Designing a nanobody against a Rhizobium stabilization protein

Target, a stabilization protein from Rhizobium: MKIRLTKRSAQQIETILEFIRDSSPTGASNVAARLDAVLTLLKEQPGAGRQTDIPTVRRLAITPYPYVLFYRLTESEVVILRVLHTSRRKAAG

Starting nanobody: EVQLVESGGGLVQPGGSLRLSCAASGRTFSVLTLAWFRQAPGQEREFVAGIRALGGGTLYADSVRGRFTNSRDNSKNTLYLQMNSLRAEDTAVYYCAAVYIAVGDLLYGPSEYDYWGQGTLVTVSS

Backbone model:
């Protein structure tokens, strides 16, 4: 299953990592590694996220960090739509 | 959208060195998986070296391992390929390629990359 990011979700990830890096370069590395692991999981198990109110859109928590990933699942690919802080999840609906 | 521009190609003698640069536009450089491909006349594009986004590491084709060093400078939005101990078979047009975050398997295939530069020619000849 192919993983693809939108420009928006790529920008959101970069913003998150830059924010963390300002105070903790090691913390940013840890979040980046966790995000990589989550995307790897979705490549192998694209149904791992919970369904949202939108039938083709699922959400997956980036535990233990306070971020959530929203993605569209199609027959051939997983499209990462948003990566948001848990206090901003409603912007993805 | 991502735009890529390669530079640094030229004529060099066997055993020589050359450093290629790939300048990327946009604000998302740190989340790009980046690669160098090369294409000799009459051949398909072949993977040379790649750097995954998110600190995922650097990958090399067996034919260049130990001779080429791939690196990125996020402050300059630039990907570099340091090529040492050049051989005649390294003669090719070198392309920079990019995709937003690639995960899982190694991305050796050109079809895995969404954005491409126009290429820079490297000629290794005495």
């Amino acid at each position: 299953m192919k993983i693809r990011l939108t420009k928006r979700s790529a920008q959101q990830i970069e913003t998150i990592l830059e924010f963390i890096r300002d105070s903790s370069p090691t913390g940013a590395s840890n979040v980046a590694a966790r995000l990589d692991a989550v995307l790897t999981l979705l490549k192998e198990q694209p149904g791992a996220g919970r369904q949202t109110d939108i039938p083709t859109v699922r959400r997956l928590a980036i535990t233990p960090y306070p971020y959530v990933l929203f993605y569209r699942l199609t027959e051939s690919e997983v499209v990462i739509l948003r990566v948001l802080h848990t206090s901003r999840r409603k912007a993805a609906g | 959208e991502v735009q890529l521009v390669e530079s640094g190609g030229g004529l060099v003698q066997p055993g020589g060195s050359l450093r290629l640069s790939c300048a990327a536009s946009g604000r998302t450089f740190s989340v790009l998986t980046l690669a160098w491909f090369r294409q000799a006349p009459g051949q398909e594009r072949e993977f040379v070296a790649g750097i995954r986004a998110l600190g995922g590491g650097t990958l090399y084709a067996d034919s260049v391992r130990g001779r080429f060093t791939n690196s990125r400078d996020n402050s300059k939005n630039t990907l570099y390929l340091q090529m040492n101990s050049l051989r005649a078979e390294d003669t090719a047009v070198y392309y920079c390629a990019a995709v937003y975050i690639a995960v899982g398997d190694l991305l050796y295939g050109p079809s895995e990359y969404d954005y491409w530069g126009q290429g820079t020619l490297v000629t290794v000849s005495s």

The site combines the target's N-terminal strand, including I3 and L5, with two helical stretches, one carrying A10, I13 and E14 and the other L35, D36, L39 and K43. All three of the nanobody's binding loops, CDR1, CDR2 and CDR3, reach it. Numbering runs sequentially along each chain, with no antibody scheme.

Every structure and binding verdict here comes from computation, not from experiment. Each variant edits the working design, the best nanobody so far, and is compared with it. Edits are kept only where stated.

Q: V103 in CDR3 rests against target I3, L39, T40 and K43. What does V103Y do?

A: Predicted affinity is about the same. Tyrosine keeps only the contact with target K43, so the position seems to tolerate a ring without profiting from it.

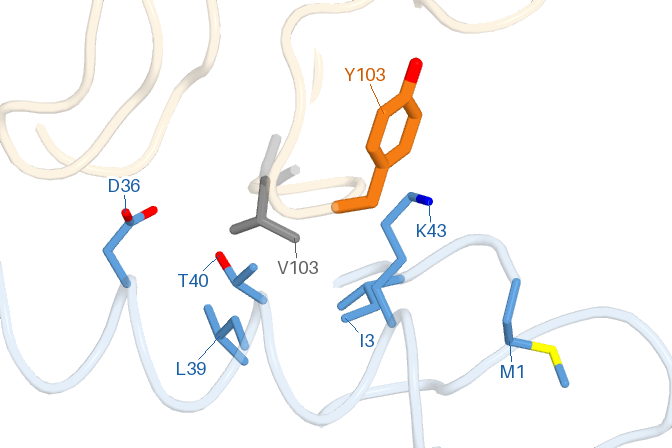
V103Y near target I3, L39, T40 and K43, with the old side chain gray, the new one orange and target residues blue. Here and below, any dashes link polar atoms that lie close in one sampled model; the text follows the consensus of the predictions, so the two can differ.

Q: I101 in CDR3 lies against target L5 and L39. How does I101L fare?

A: It is a poorer predicted binder, with no reliable pose. Leucine is just as hydrophobic but branches farther from the backbone, so shape probably matters here.

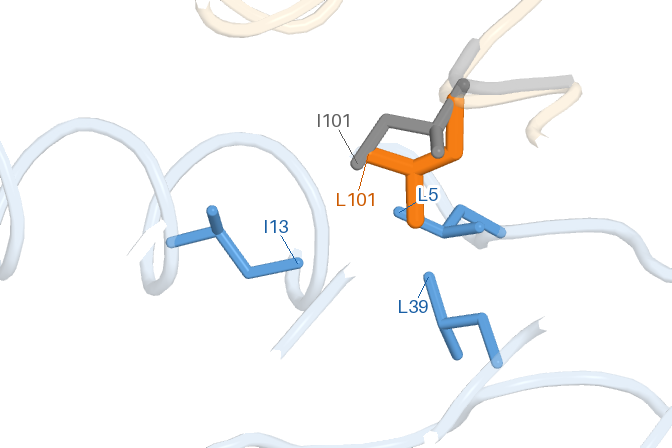
I101L laid onto the earlier pose, beside target L5, I13 and L39.

Q: T28 in CDR1 touches target A10 and Q11. What follows from T28R?

A: Computed binding goes down, and the model cannot place the nanobody with confidence. A long, charged side chain may fit badly so close to the helix.

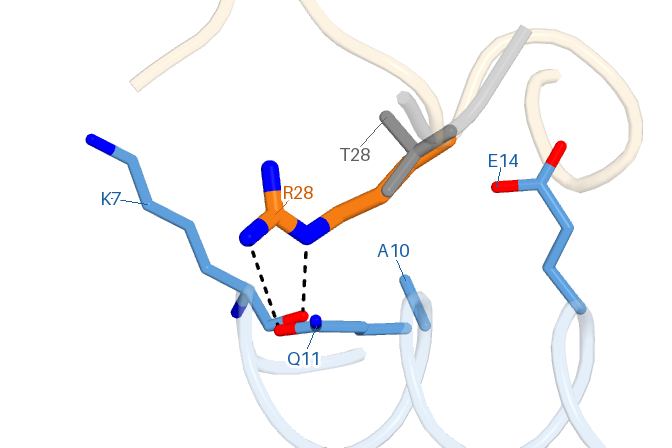
T28R with target K7, A10, Q11 and E14.

Q: What about T28E, which puts a negative charge beside the same target A10 and Q11?

A: This edit is predicted to diminish binding, again leaving the pose uncertain. Since both charges lose ground, the spot likely prefers something small and neutral.

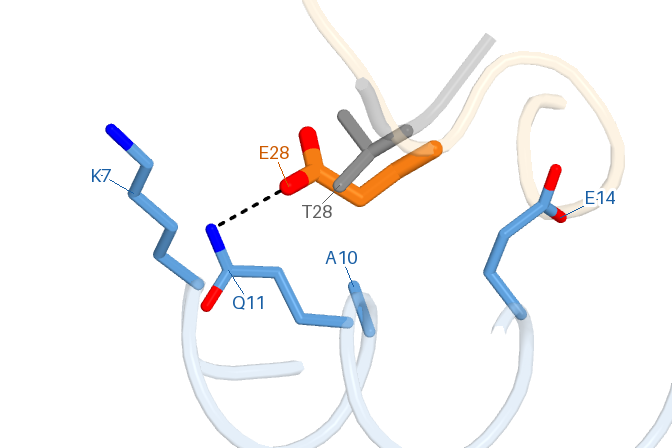
T28E with target K7, A10, Q11 and E14.

Q: L54 in CDR2 contacts target A32, L35 and D36, while V103 meets target I3, L39, T40 and K43. What does L54G+V103Y do?

A: Predicted affinity is far lower, and no dependable pose emerges. V103Y alone was neutral, which points to the loss of leucine's hydrophobic packing as the likely cause.

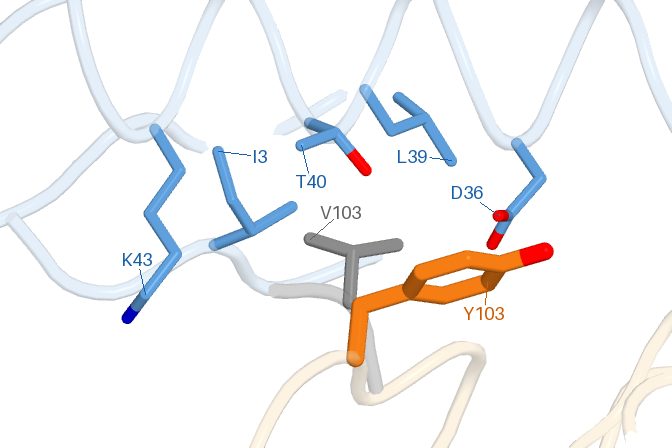
V103Y from the paired edit, laid onto the earlier pose near target I3, L39, T40 and K43.

Q: G55 in CDR2 has no lasting contact with the target. What happens with G55R?

A: Computed binding goes up, and this becomes the working design. Arginine lies against target D36 and forms a salt bridge with it, a pairing of opposite charges that plausibly explains the gain.

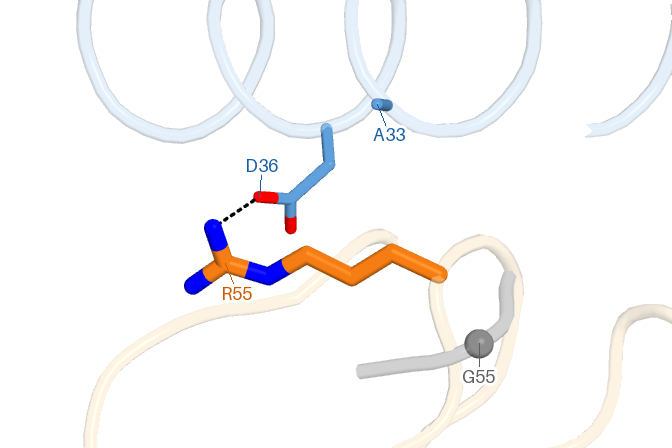
G55R with target A33 and D36.

Q: G104 in CDR3 also lacks a regular partner on the target. How does G104Y fare?

A: The variant is less likely to bind, by the model. Tyrosine only grazes target D36, T40 and K43, apparently adding bulk with little packing in this pose.

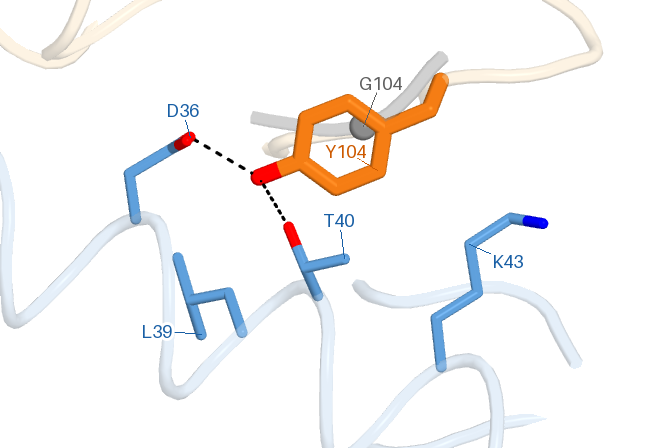
G104Y near target D36, T40 and K43.

Q: Y100 in CDR3 sits against target K7 and A10. What does Y100G do?

A: It is a much poorer predicted binder, without a trustworthy pose. Glycine removes a broad packing surface and may also loosen the loop.

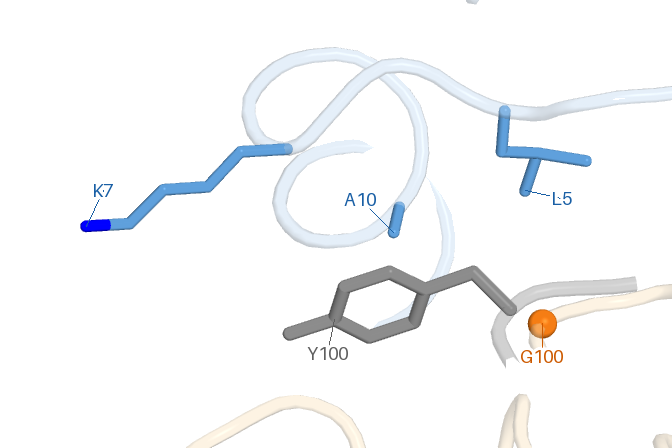
Y100G with target L5, K7 and A10.

Q: L106 in CDR3 makes no consistent target contact. What comes of L106K?

A: Predicted affinity is higher, and the edit joins G55R in the working design. Lysine makes no consistent contact either, so the contacts do not explain the gain.

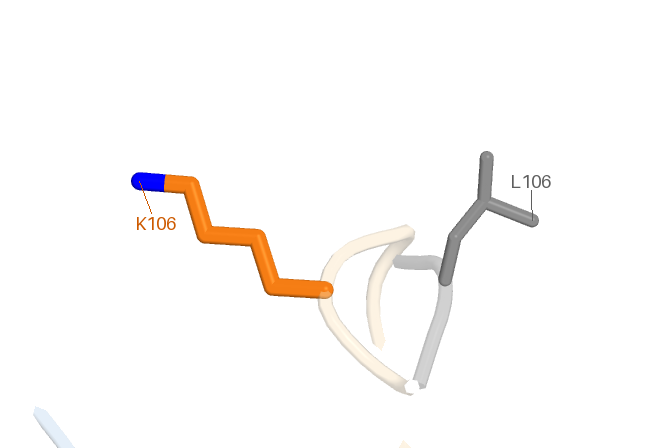
L106K, with no target residue close enough to draw.

Q: V103 still meets target I3, L39, T40 and K43. What is the effect of V103I?

A: Computed binding holds level. Isoleucine keeps the same partners, and nanobody S30 gains a hydrogen bond to target E14. The extra carbon seems to fit without adding much.

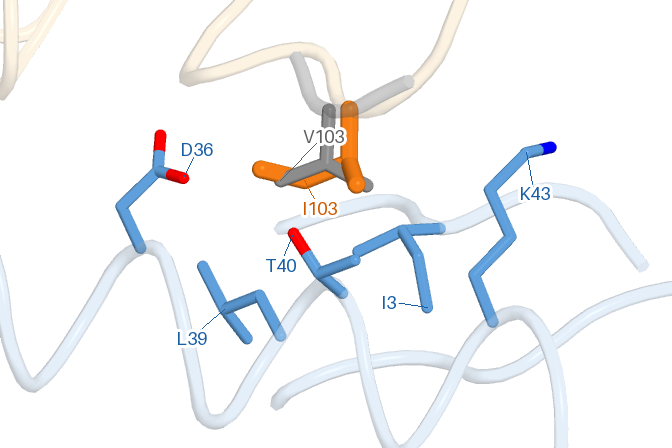
V103I with target I3, L39, T40 and K43.

Q: Neither V99 nor G104 in CDR3 touches the target steadily. What does V99T+G104Y do?

A: The pair is predicted to boost binding greatly, and both edits enter the working design. The pose shifts. Y104 now lies against target K2, while T99 has no steady contact. In CDR1, R27 gains a salt bridge to target E18, T28 a contact with target A10, and S30 a hydrogen bond to target E14. Nanobody V31, R55 and I101 lose their packing against target E14, D36 and L5, respectively.

The new seating probably underlies the gain, but neither edit can take the credit. V99T is untested alone, and G104Y alone lowered predicted binding before L106K was present.

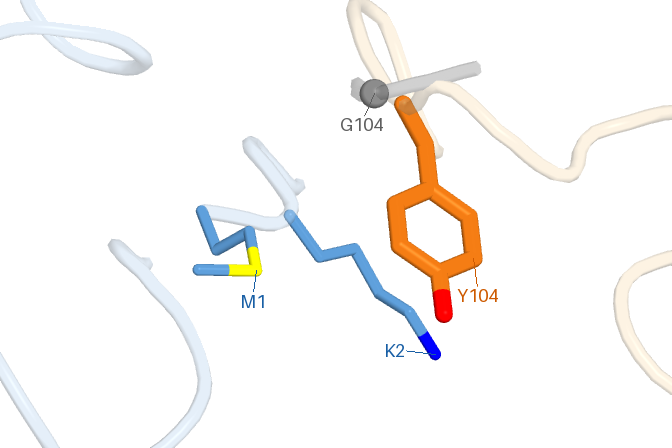
G104Y near target M1 and K2, with the old binder laid onto the new pose.

Q: L54 now contacts target L35 and D36. How does L54M compare?

A: Predicted affinity is essentially unchanged. Methionine touches target A32 and L35, suggesting that another flexible, nonpolar side chain of similar size can do leucine's job.

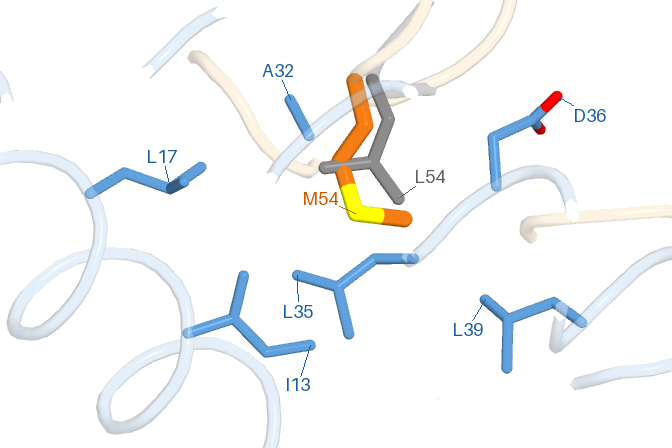
L54M with target A32, L35 and D36.

Q: In the shifted pose, I101 rests on target K2 and R4. What happens with I101Y?

A: Computed binding goes down sharply. Tyrosine instead contacts target I3, L5 and L39 and hydrogen-bonds to target D36. Meanwhile, nanobody V31 leaves target L5, and R55 loses its hydrogen bonds to target S29. The ring seems to win its contacts by disturbing others, again suggesting that isoleucine's shape matters.

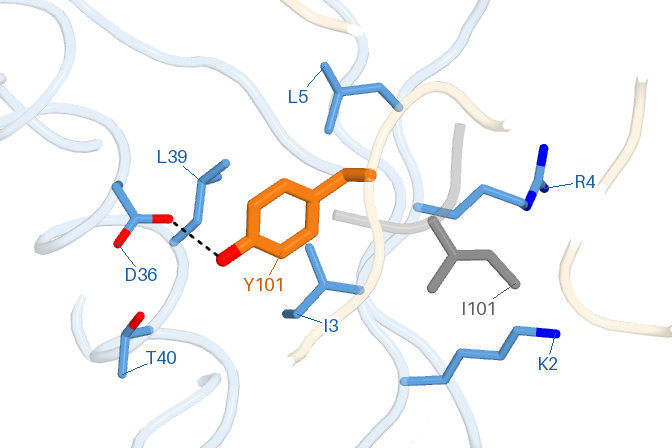
I101Y among target K2, I3, R4, L5, D36 and L39.

Q: Y104 lies against target K2. What does Y104F, which removes only the hydroxyl, do?

A: It is a poorer predicted binder. Phenylalanine holds no steady contact. Nanobody R55 trades target S29 and A32 for D36, while A102 and D105 pick up packing against target L5 and K43. The hydroxyl may help position the ring, although no hydrogen bond from it is seen.

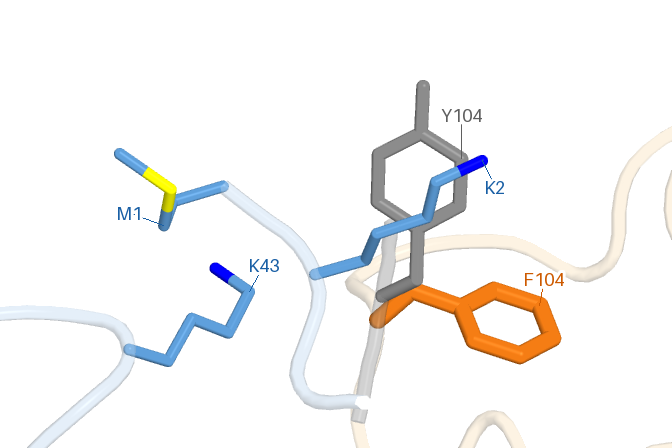
Y104F with target M1, K2 and K43.

Q: Y100 now contacts target L5, K7 and A10 and shares a backbone hydrogen bond with L5. How does Y100L fare?

A: By the model, it is far less likely to bind. Leucine keeps the backbone bond and touches target L5 and K7, but misses A10. Nanobody Y104 also leaves target K2, and R55 loses its bond to the backbone of target S29. Together with the glycine result, this suggests that the ring's reach is needed.

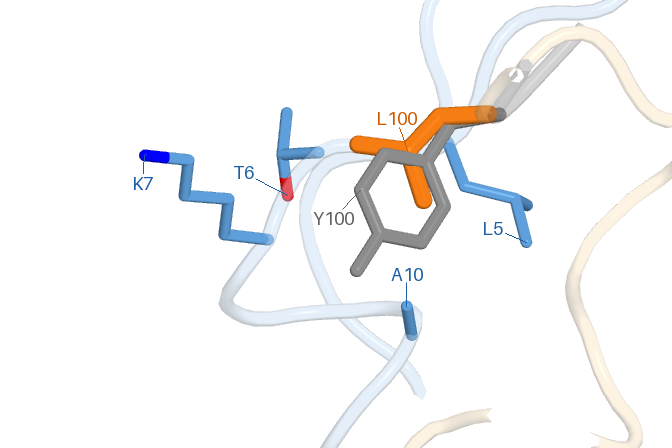
Y100L with target L5, K7 and A10.

Q: What does Y104W do to the tyrosine's contact with target K2, and to predicted binding?

A: Predicted affinity is lower. Tryptophan misses target K2 and only brushes K43. Nanobody I101 loses target R4, and D105 loses its salt bridge to target K43. The larger ring probably fits the loop's arrangement less well.

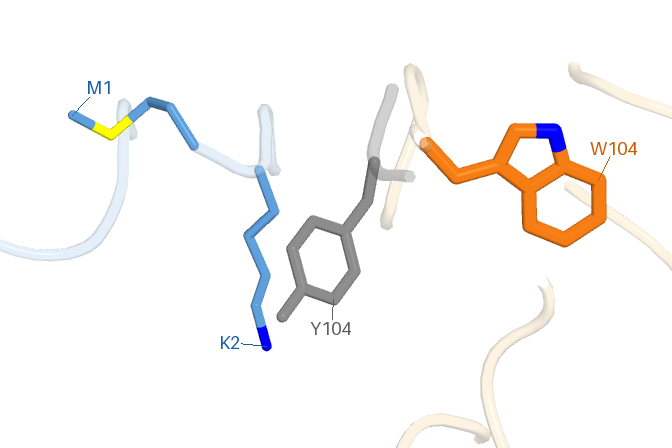
Y104W near target M1 and K2.

Q: What if L54, against target L35 and D36, takes the edit L54Y?

A: Computed binding drops steeply, and the model settles on no clear pose. With methionine tolerated and glycine apparently not, this spot seems to need filling but to lack room for a rigid ring.

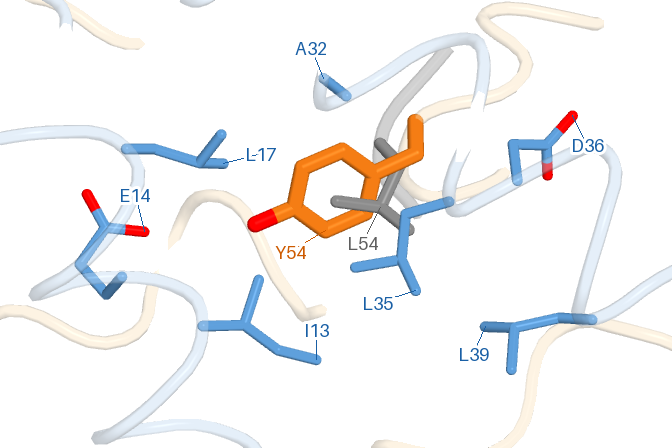
L54Y laid onto the earlier pose, near target A32, L35, D36 and L39.

Q: How does Y104K, replacing the ring that touches target K2, turn out?

A: It is predicted to diminish binding greatly. Lysine finds no stable partner. Nanobody R52 loses its salt bridge to target D36, R55 its bond to the backbone of target S29, and I101 its contact with target R4. Repulsion from target K2 may add to the cost of losing tyrosine.

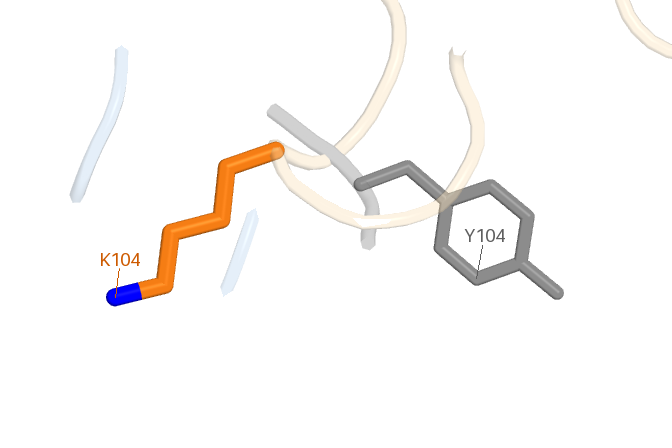
Y104K with the old binder laid onto the new pose and no target residue close enough to draw.

Q: V31 in CDR1 nestles against target L5, A10 and I13. What does V31H do?

A: The variant is a far poorer predicted binder, and its placement is uncertain. Histidine is larger and more polar, probably a bad match for this nonpolar patch.

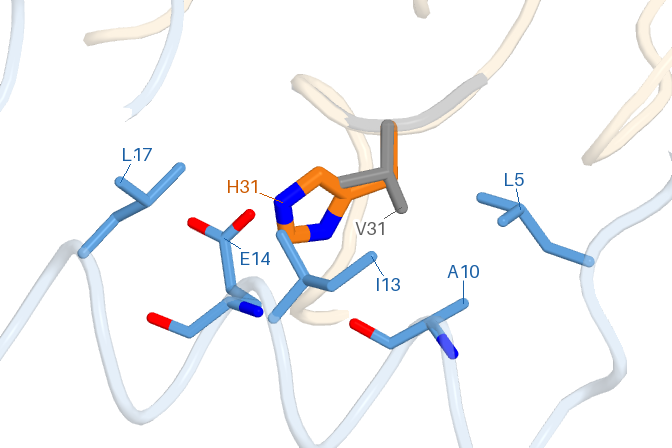
V31H laid onto the earlier pose, near target L5, A10 and I13.

The best design overall carries G55R+V99T+G104Y+L106K. Its predicted binding is far better than the start's, and its interface is modelled with confidence.

Final nanobody: EVQLVESGGGLVQPGGSLRLSCAASGRTFSVLTLAWFRQAPGQEREFVAGIRALRGGTLYADSVRGRFTNSRDNSKNTLYLQMNSLRAEDTAVYYCAATYIAVYDKLYGPSEYDYWGQGTLVTVSS

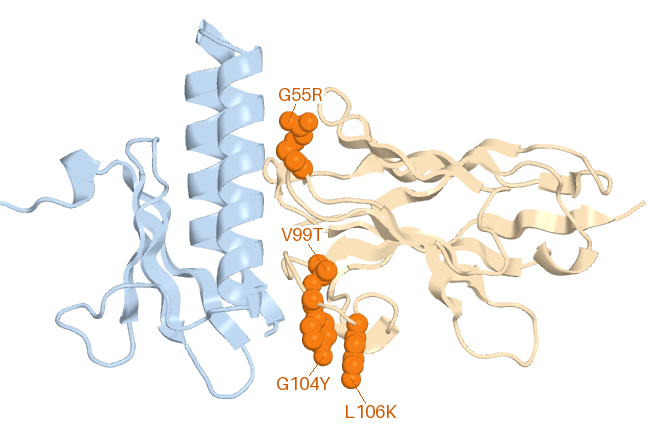
The final complex, with the target pale blue, the nanobody pale orange and side chains that differ from the start as orange spheres.

The predictions favor a CDR3 that runs along the target's N-terminal strand, with backbone hydrogen bonds from Y100 to target L5 and from A102 and V103 to target I3. Position 100 wants tyrosine's reach and 101 isoleucine's shape, while 103 accepts valine or isoleucine, and tyrosine in the starting pose. With T99 present, 104 prefers tyrosine against target K2. K106 is also favored, for reasons the contacts leave open.

In the other loops, the predictions favor small, neutral T28, compact, nonpolar V31, and leucine or methionine at 54 against target L35. Arginine suits 55, where it ends up hydrogen-bonded to target S29 and resting on target A32 and A33. Other polar links complete the modelled interface, though no edit tests them directly: nanobody R27, S30, R52, D105 and E112 pair with target E18, E14, D36, K43 and K2, respectively.

By the model, the things to avoid are long, charged side chains at 28, rings at 31, 54 and 101, leucine at 101, shrinking 54 or 100, and replacing Y104 with phenylalanine, tryptophan or especially lysine.